# A nanobody against a helical face of a DUF1841 protein

A methionine, flexible and greasy, lay in the middle of the site we will look at. It belonged to a helix of our target, a DUF1841 family protein from Thermoanaerobacterales, and the starting nanobody reached it with all three CDR loops.

The target sequence: MSNKYLRKSLLQVINNQIRNNDPPCTKQTFERLVKTSYPQKRAKEMIAAVLIEEMFYIMKQNKPFDEESFCKKLNDLG

The starting nanobody: QVQLVESGGGLVQPGGSLRLSCAASGSDFVGVSTGWYRQAPGEQRESVASMDFLGKTKYADSVKGRFTISRDNAKNTVALQMNSLKPEDTAVYYCHARTLTYRRAEDYWGQGTQVTVSS

Folding the sequences together gives this model.
């Protein structure tokens, strides 16, 4: 993703998910990735890529955020 | 929490131009899409123009070629340039954003700004 404003916004959302432990899968995934050798910045970028996929579905399907789908994809990272 | 504030509405003669602006404020969200809707008295609210997070635009047929949506990501604003205005464009115009906060996708609406096209 080359849009620096989109990237900044995505990282803010991810930081808030981690800070609030909501959804819990984001913090769990972040900690797992860091523990298995990814730098913190890389771990957040990997999570951001999944969030972009979910944004695409929200846009195309005019549907609410699907936490279950998001969390399943996060569990597959690493 | 996201707040949307419109400006730029008013009274204009047929053939004239107006520029609406919508400022989004709040933190910890990413915009999935943003756009403009309008509602005339006795009518249903209709989509006028939209822009997605990739920058792709869509326009209602009735405004195509006359209206242009644009976004300034640095200022977190979206604008609607309305040219060649007609009496049938008279309506309350609403800014809309579909956002993704850390918890869920949500729709936000501005308070609306009146556009009146009249001799």
């Amino acid at each position: 993703m080359s849009n620096k404003y989109l990237r900044k916004s995505l990282l803010q959302v991810i930081n808030n998910q981690i800070r609030n432990n909501d959804p819990p899968c984001t913090k769990q995934t972040f900690e797992r990735l860091v523990k298995t050798s990814y730098p913190q910045k890389r771990a957040k970028e990997m999570i951001a890529a999944v969030l972009i996929e979910e944004m695409f579905y929200i846009m195309k399907q005019n549907k609410p955020f699907d936490e279950e789908s998001f969390c399943k994809k996060l569990n597959d990272l690493g | 929490q996201v707040q949307l504030v419109e400006s730029g509405g008013g009274l204009v003669q047929p053939g004239g131009s107006l520029r609406l602006s919508c400022a989004a404020s709040g933190s910890d969200f990413v915009g999935v899409s943003t756009g403009w809707y309008r509602q005339a008295p006795g009518e249903q609210r209709e989509s006028v123009a939209s822009m997605d997070f990739l920058g792709k635009t869509k326009y209602a047929d009735s405004v195509k070629g006359r209206f242009t949506i644009s976004r300034d990501n640095a200022k977190n604003t979206v604008a609607l340039q309305m040219n060649s205005l007609k009496p049938e464009d008279t309506a309350v115009y609403y800014c809309h954003a579909r956002t993704l906060t850390y918890r869920r996708a949500e729709d936000y609406w501005g308070q609306g700004t009146q556009v009146t096209v009249s001799s």

That methionine was Met55, counting sequentially along each chain rather than by an antibody scheme. Every structure and effect here came from computation, and none from experiment. Each variant was built on the working design, the best so far, and compared with it. Substituted residues always belong to the nanobody, and their contacts to the target.

## The methionine patch and its polar rim

We began in CDR3 with Arg98Ile+Tyr102Phe. Arg98 lay against Ile58 and hydrogen-bonded to the Lys63 backbone, while Tyr102 rested among Asn16, Gln17, Asn20 and Asp22. The pair was predicted to impair binding severely. No reliable pose emerged, perhaps because both side chains had lost their polar groups.

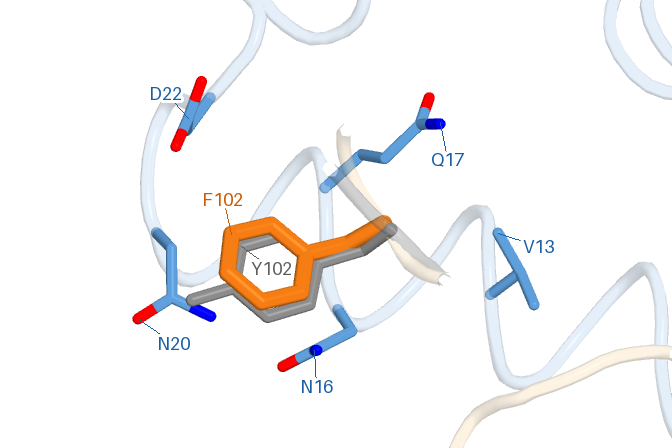
Tyr102Phe near target Asn16, Gln17, Asn20 and Asp22, with the old side chain gray, the new one orange and target residues blue. The close-ups each come from a single predicted structure, whose polar contacts are dashed; the description keeps to bonds found in a majority of the models.

Val32Leu+Phe53Val addressed the hydrophobic patch. Val32 in CDR1 touched Met55, Ile58 and Met59, and Phe53 in CDR2 covered Leu6, Met55, Phe56 and Met59. Predicted binding fell sharply. The complex could not be modelled with confidence, though valine would plausibly cover much less surface than the ring.

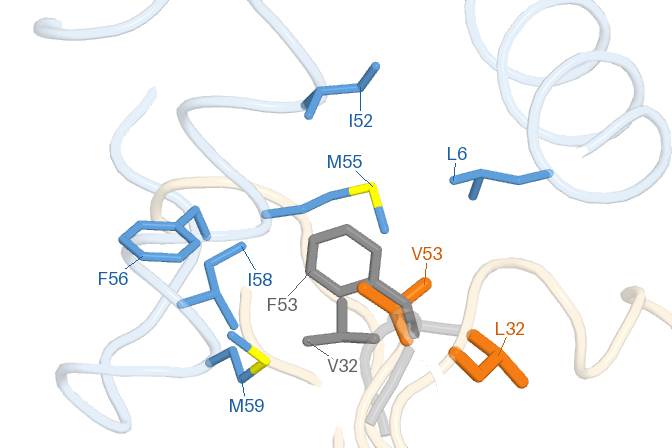
Val32Leu+Phe53Val laid onto the earlier pose, with target Leu6, Met55, Phe56, Ile58 and Met59.

Val32Asn+Asp52Tyr+Tyr102Phe changed the valine on that patch, the CDR2 aspartate against Met59 and the tyrosine on the polar rim. Again, a large impairment was predicted. The pose was uncertain, and an amide among methionines was only one possible culprit.

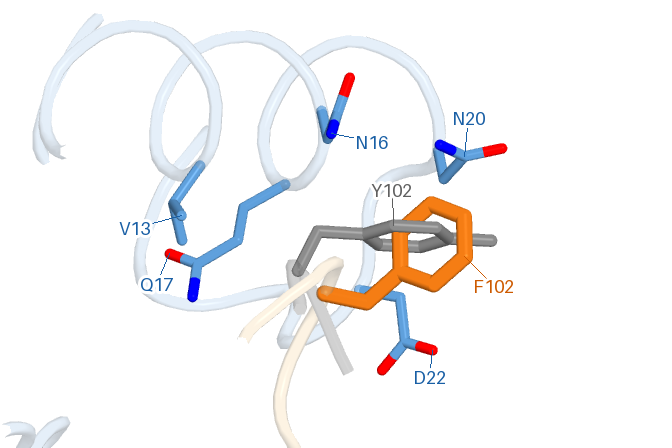
Tyr102Phe beside target Asn16, Gln17, Asn20 and Asp22.

Asp28Asn+Asp52Val removed two negative charges, one in CDR1 hydrogen-bonded to Asn16 and one beside Met59. This was predicted to weaken binding greatly. Without a dependable structure, neither change could be singled out.

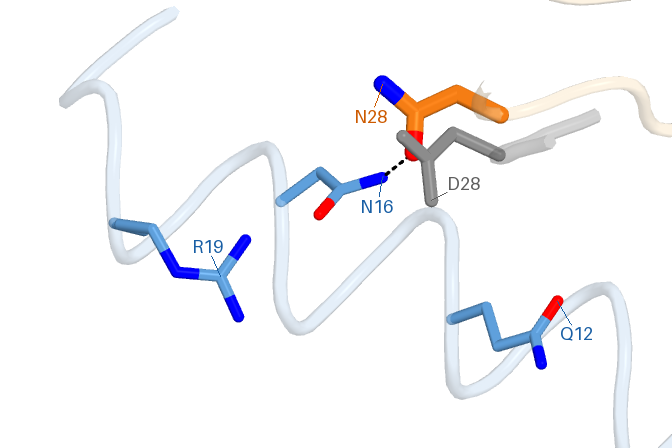
Asp28Asn near target Gln12, Asn16 and Arg19.

Asp28Glu+Ala105Pro lengthened the partner of Asn16 and replaced a CDR3 alanine touching Ile58 and Phe65. Computed binding was far poorer. No clear pose was found; proline may have bent the loop unfavorably.

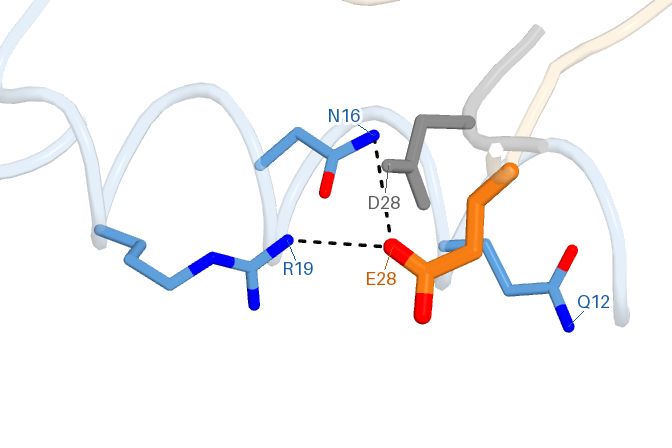
Asp28Glu near target Gln12, Asn16 and Arg19.

Phe53Glu changed only the ring covering Leu6, Met55, Phe56 and Met59. By itself it was predicted to impair binding heavily. The model gave no trustworthy placement, probably because a carboxylate is costly to bury against such a greasy surface.

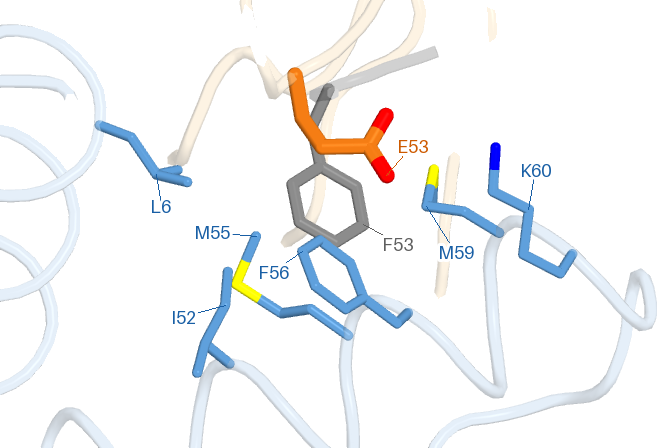
Phe53Glu among target Leu6, Ile52, Met55, Phe56, Met59 and Lys60.

## CDR1 and CDR2 along the helices

Phe29Arg replaced a CDR1 residue that only grazed Ser9 and Val13. It was predicted to impair binding. The pose was again unreliable, and such faint contacts hardly explain the loss; the ring may have supported its own loop.

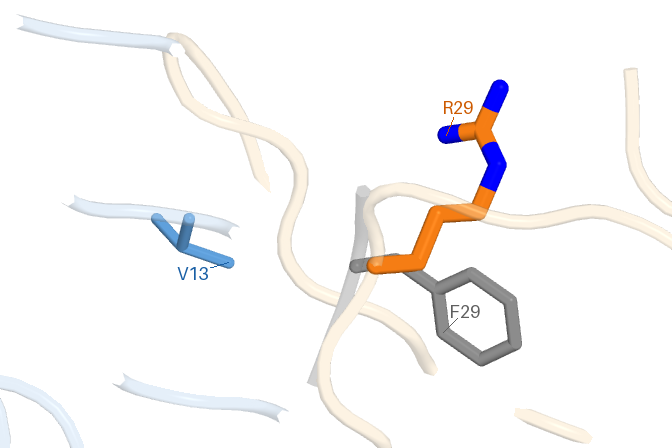
Phe29Arg near target Val13.

Phe53Tyr+Tyr102Lys+Arg104Lys altered the ring on the methionine patch, the rim tyrosine and an arginine brushing Phe65. The prediction was for much weaker binding. No convincing complex formed, so a buried hydroxyl at 53 remained just one suspect.

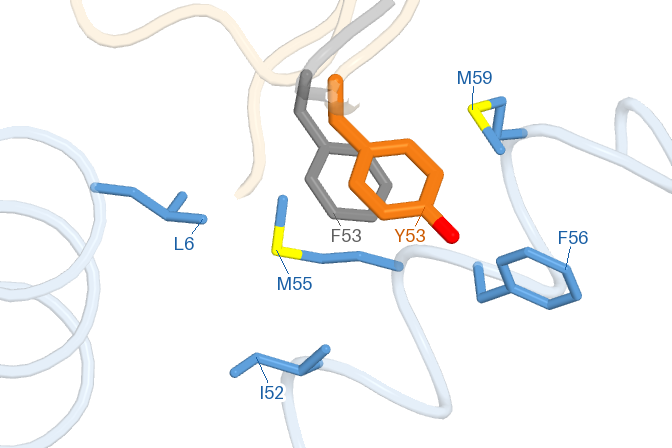
Phe53Tyr laid onto the earlier pose, with target Leu6, Ile52, Met55, Phe56 and Met59.

Val32Ile added a single carbon to the side chain facing Met55, Ile58 and Met59. It was predicted to improve binding, and this became the working design. Isoleucine kept the same partners, although the nanobody's Arg98 left Ile58. It probably filled the space better while keeping valine's branched shape.

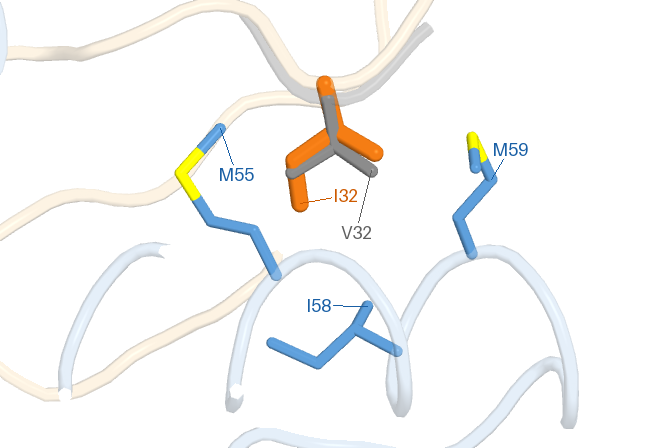
Val32Ile against target Met55, Ile58 and Met59.

Gly55Asp concerned the nanobody's own position 55, in CDR2, which had no lasting contact. Predicted binding was essentially unchanged, and the substitution was set aside. The aspartate merely brushed Asn3, apparently too peripheral to matter.

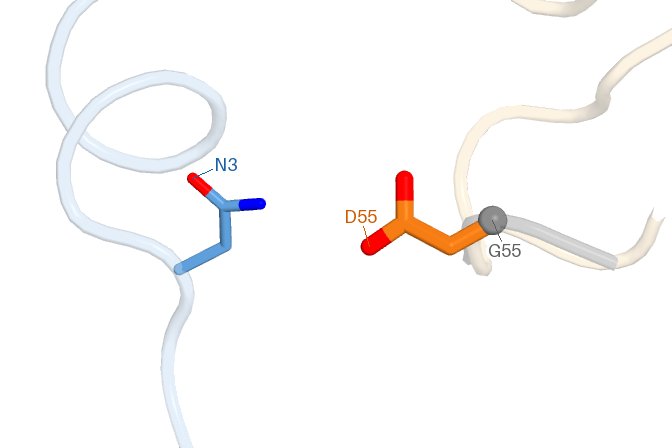
Gly55Asp near target Asn3.

## CDR3 and the loop around Asp22

Ile32Val+Tyr102His restored the valine on the methionine patch and replaced the tyrosine, which now touched Asn16, Asn20 and Asp22 and bonded to Gln17 through its backbone. Together they were predicted to impair binding strongly. Valine missed Ile58, while histidine kept the backbone bond and leaned on Gln17 instead of Asn20. Undoing the earlier gain likely explained part of the drop.

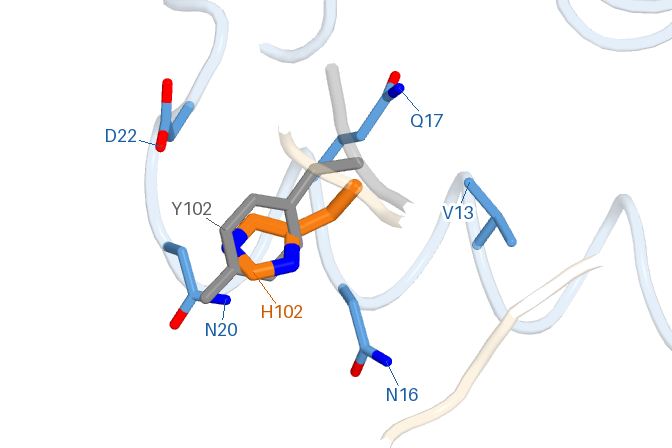
Tyr102His among target Asn16, Gln17, Asn20 and Asp22.

Tyr102Gln+Arg103Lys+Ala105Ser changed that same tyrosine, an arginine that touched Phe65 and formed a salt bridge with Asp22, and the alanine on Ile58. Binding was predicted to improve, and all three entered the working design. Gln102 kept the backbone bond to Gln17 and added hydrogen bonds to Asn20 and Asp22, including the latter's backbone. Lys103 bridged Asp22 and Glu67 while lying along Pro23 and Phe65, and Ser105 stayed on Ile58. The richer polar network probably helped, though no substitution was tested alone.

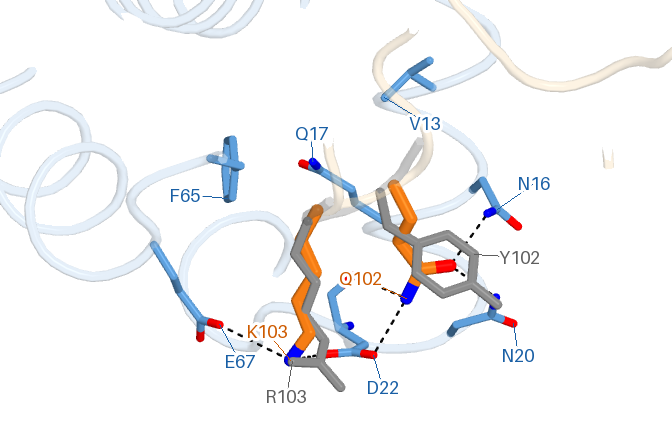
Tyr102Gln+Arg103Lys with target Asn16, Gln17, Asn20, Asp22, Phe65 and Glu67.

## CDR1 and the helix carrying Val13

Val30Ile enlarged a residue nestled among Ser9, Leu10, Val13 and Met55. This extra carbon was predicted to impair binding. Isoleucine kept those neighbors, but the nanobody's Ile32 lost Met55 and its Leu100 gained it. The pocket may already have been full.

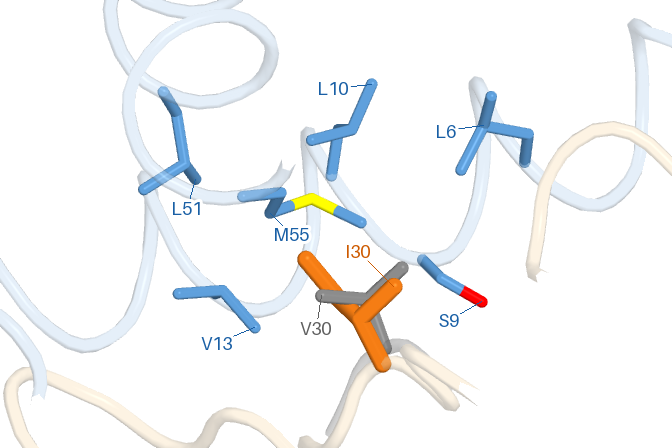
Val30Ile among target Leu6, Ser9, Leu10, Val13, Leu51 and Met55.

Asp28Val+Gly31Ile replaced an aspartate that by now only skimmed Gln12 and Val13, and a glycine just reaching Met55. No real change in binding was predicted, so neither was kept. Val28 settled against Gln12 and Val13, and Ile31 remained marginal. Meanwhile the nanobody's Val30 lost Val13 and its Leu100 traded Leu51 for Met55, so gains and losses may have cancelled.

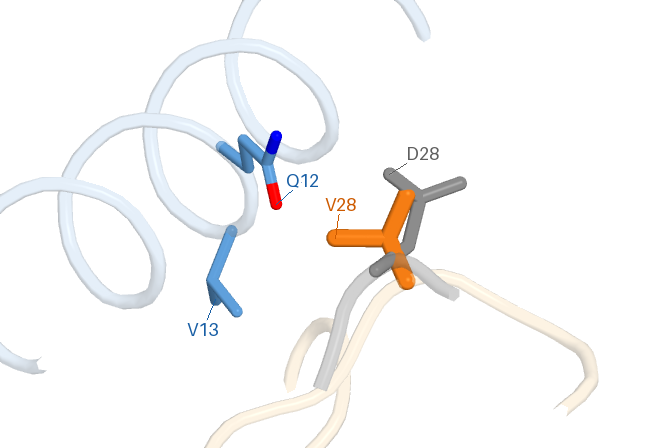
Asp28Val beside target Gln12 and Val13.

Val30Tyr+Asp52Thr+Leu54Ile changed the pocket valine and two CDR2 residues, which touched Met59 and Phe56 respectively. A steep loss of binding was predicted. The CDR2 contacts survived, but Tyr30 lay outside the pocket, against Tyr5 and Leu6, and the nanobody's framework Ala74 lost Tyr5. The ring was probably too large for the valine's place.

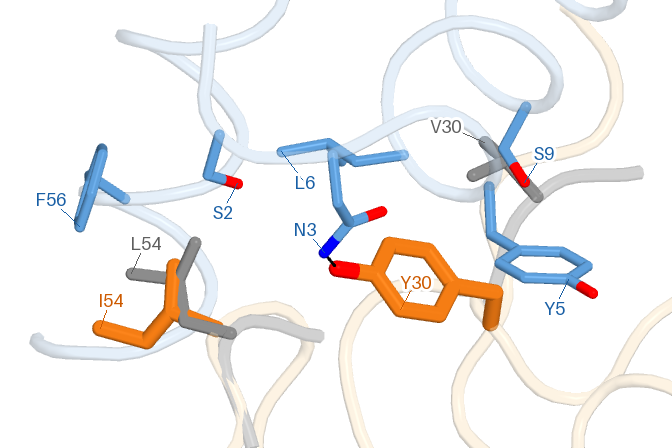
Val30Tyr+Leu54Ile, with the old binder laid onto the new pose, near target Tyr5, Leu6, Ser9 and Phe56.

Val30Ile+Lys56Glu paired a change in that pocket with a charge reversal at a CDR2 lysine lacking any stable contact. This was predicted to impair binding markedly. Ile32 again lost Met55 to the nanobody's Leu100, although its Asp28 regained the bond to Asn16. Glu56 found no steady partner, so contacts do not explain why this fared worse than Val30Ile alone.

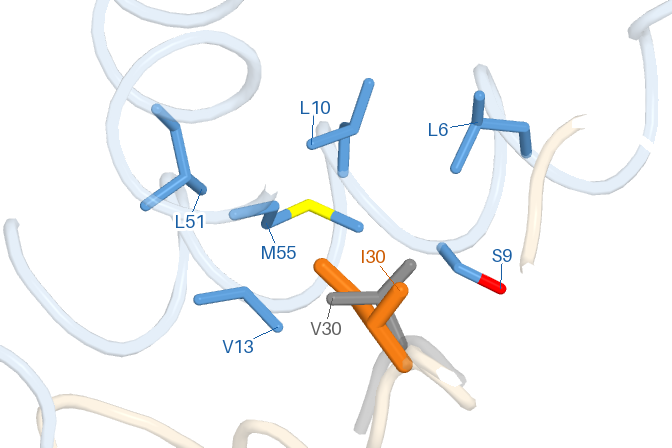
Val30Ile with target Leu6, Ser9, Leu10, Val13, Leu51 and Met55.

Asp28Val then came on its own, at the loose contact with Gln12 and Val13. Predicted binding declined. Valine touched only Gln12, perhaps a poor return for exposing a greasy side chain, and Gly31Ile may have offset that cost earlier.

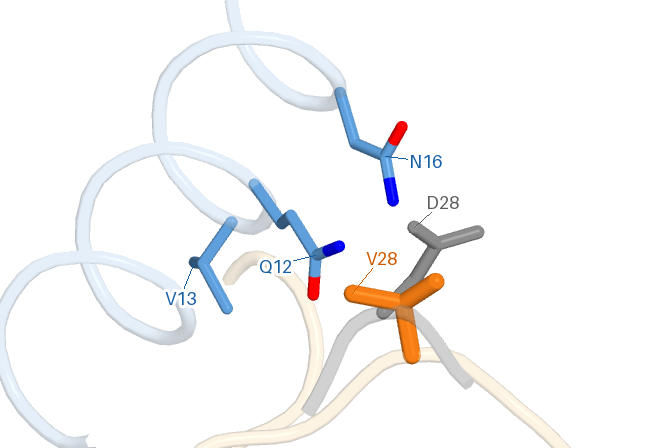
Asp28Val near target Gln12, Val13 and Asn16.

Asp28Gly+Gly55Asp removed that lightly engaged side chain and added one at the free CDR2 position. The combination was predicted to improve binding and became the working design. Gly28 hydrogen-bonded to Gln12 through its backbone, while Asp55 had no persistent contact. Since Gly55Asp had been neutral in an earlier design, the flexible glycine was the likelier contributor.

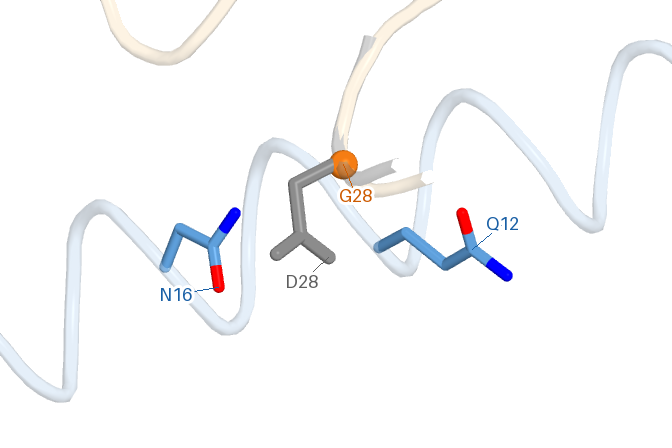
Asp28Gly near target Gln12 and Asn16.

## Between Asp22 and Glu67

Gly31Ile+Lys103Ser changed the glycine near Met55 and the lysine bridging Asp22 and Glu67. Binding was predicted to stay about level, and the working design stood. Ser103 hydrogen-bonded to Asp22 and kept Phe65, while Ile31 hardly reached Met55. The salt bridges vanished, as did the nanobody's Gly28 bond to Gln12, its Val30 contact with Val13 and its Gln102 bond to the Asp22 backbone. The contacts do not explain why this cost so little.

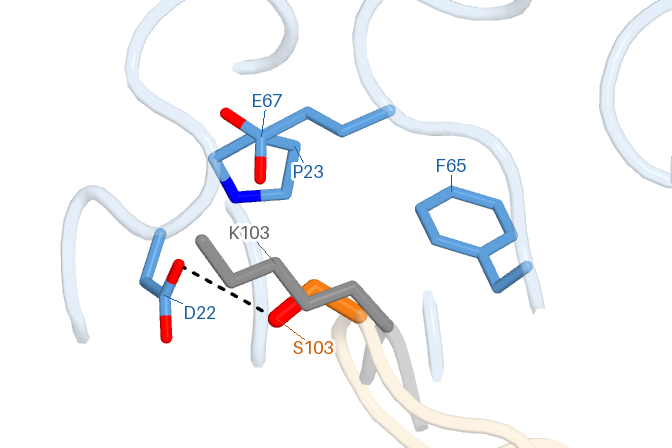
Lys103Ser with target Asp22, Pro23, Phe65 and Glu67.

## The whole interface

The best design carried Asp28Gly+Val32Ile+Gly55Asp+Tyr102Gln+Arg103Lys+Ala105Ser. It had a confidently modelled interface and was predicted to bind far better than the starting nanobody.

Its sequence: QVQLVESGGGLVQPGGSLRLSCAASGSGFVGISTGWYRQAPGEQRESVASMDFLDKTKYADSVKGRFTISRDNAKNTVALQMNSLKPEDTAVYYCHARTLTQKRSEDYWGQGTQVTVSS

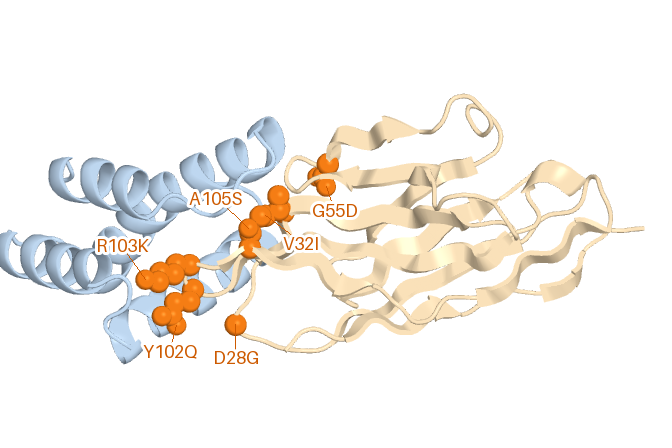
The final complex, with the target pale blue, the nanobody pale orange and the side chains that differ from the start as orange spheres.

So what does this target want? The predictions favor closely fitted hydrophobic side chains around its Met55: on the nanobody, a small valine at 30, isoleucine at 32 and phenylalanine at 53. Leu54 and Leu100 extended that cover to the target's Phe56, Leu51 and Phe65, though neither was tested alone.

At the rim, the predictions favor polar partners. Glutamine at 102 suited the target's Gln17, Asn20 and Asp22, and lysine at 103 reached Asp22 and Glu67, although a variant with serine there did about as well. Glycine at 28 offered its backbone to Gln12.

They argue against extra bulk at 30, a negative charge at 53, arginine in place of Phe29 and a lone valine substitution at 28. Size apparently had to be judged pocket by pocket, since the same added carbon was predicted to help at 32 and hurt at 30.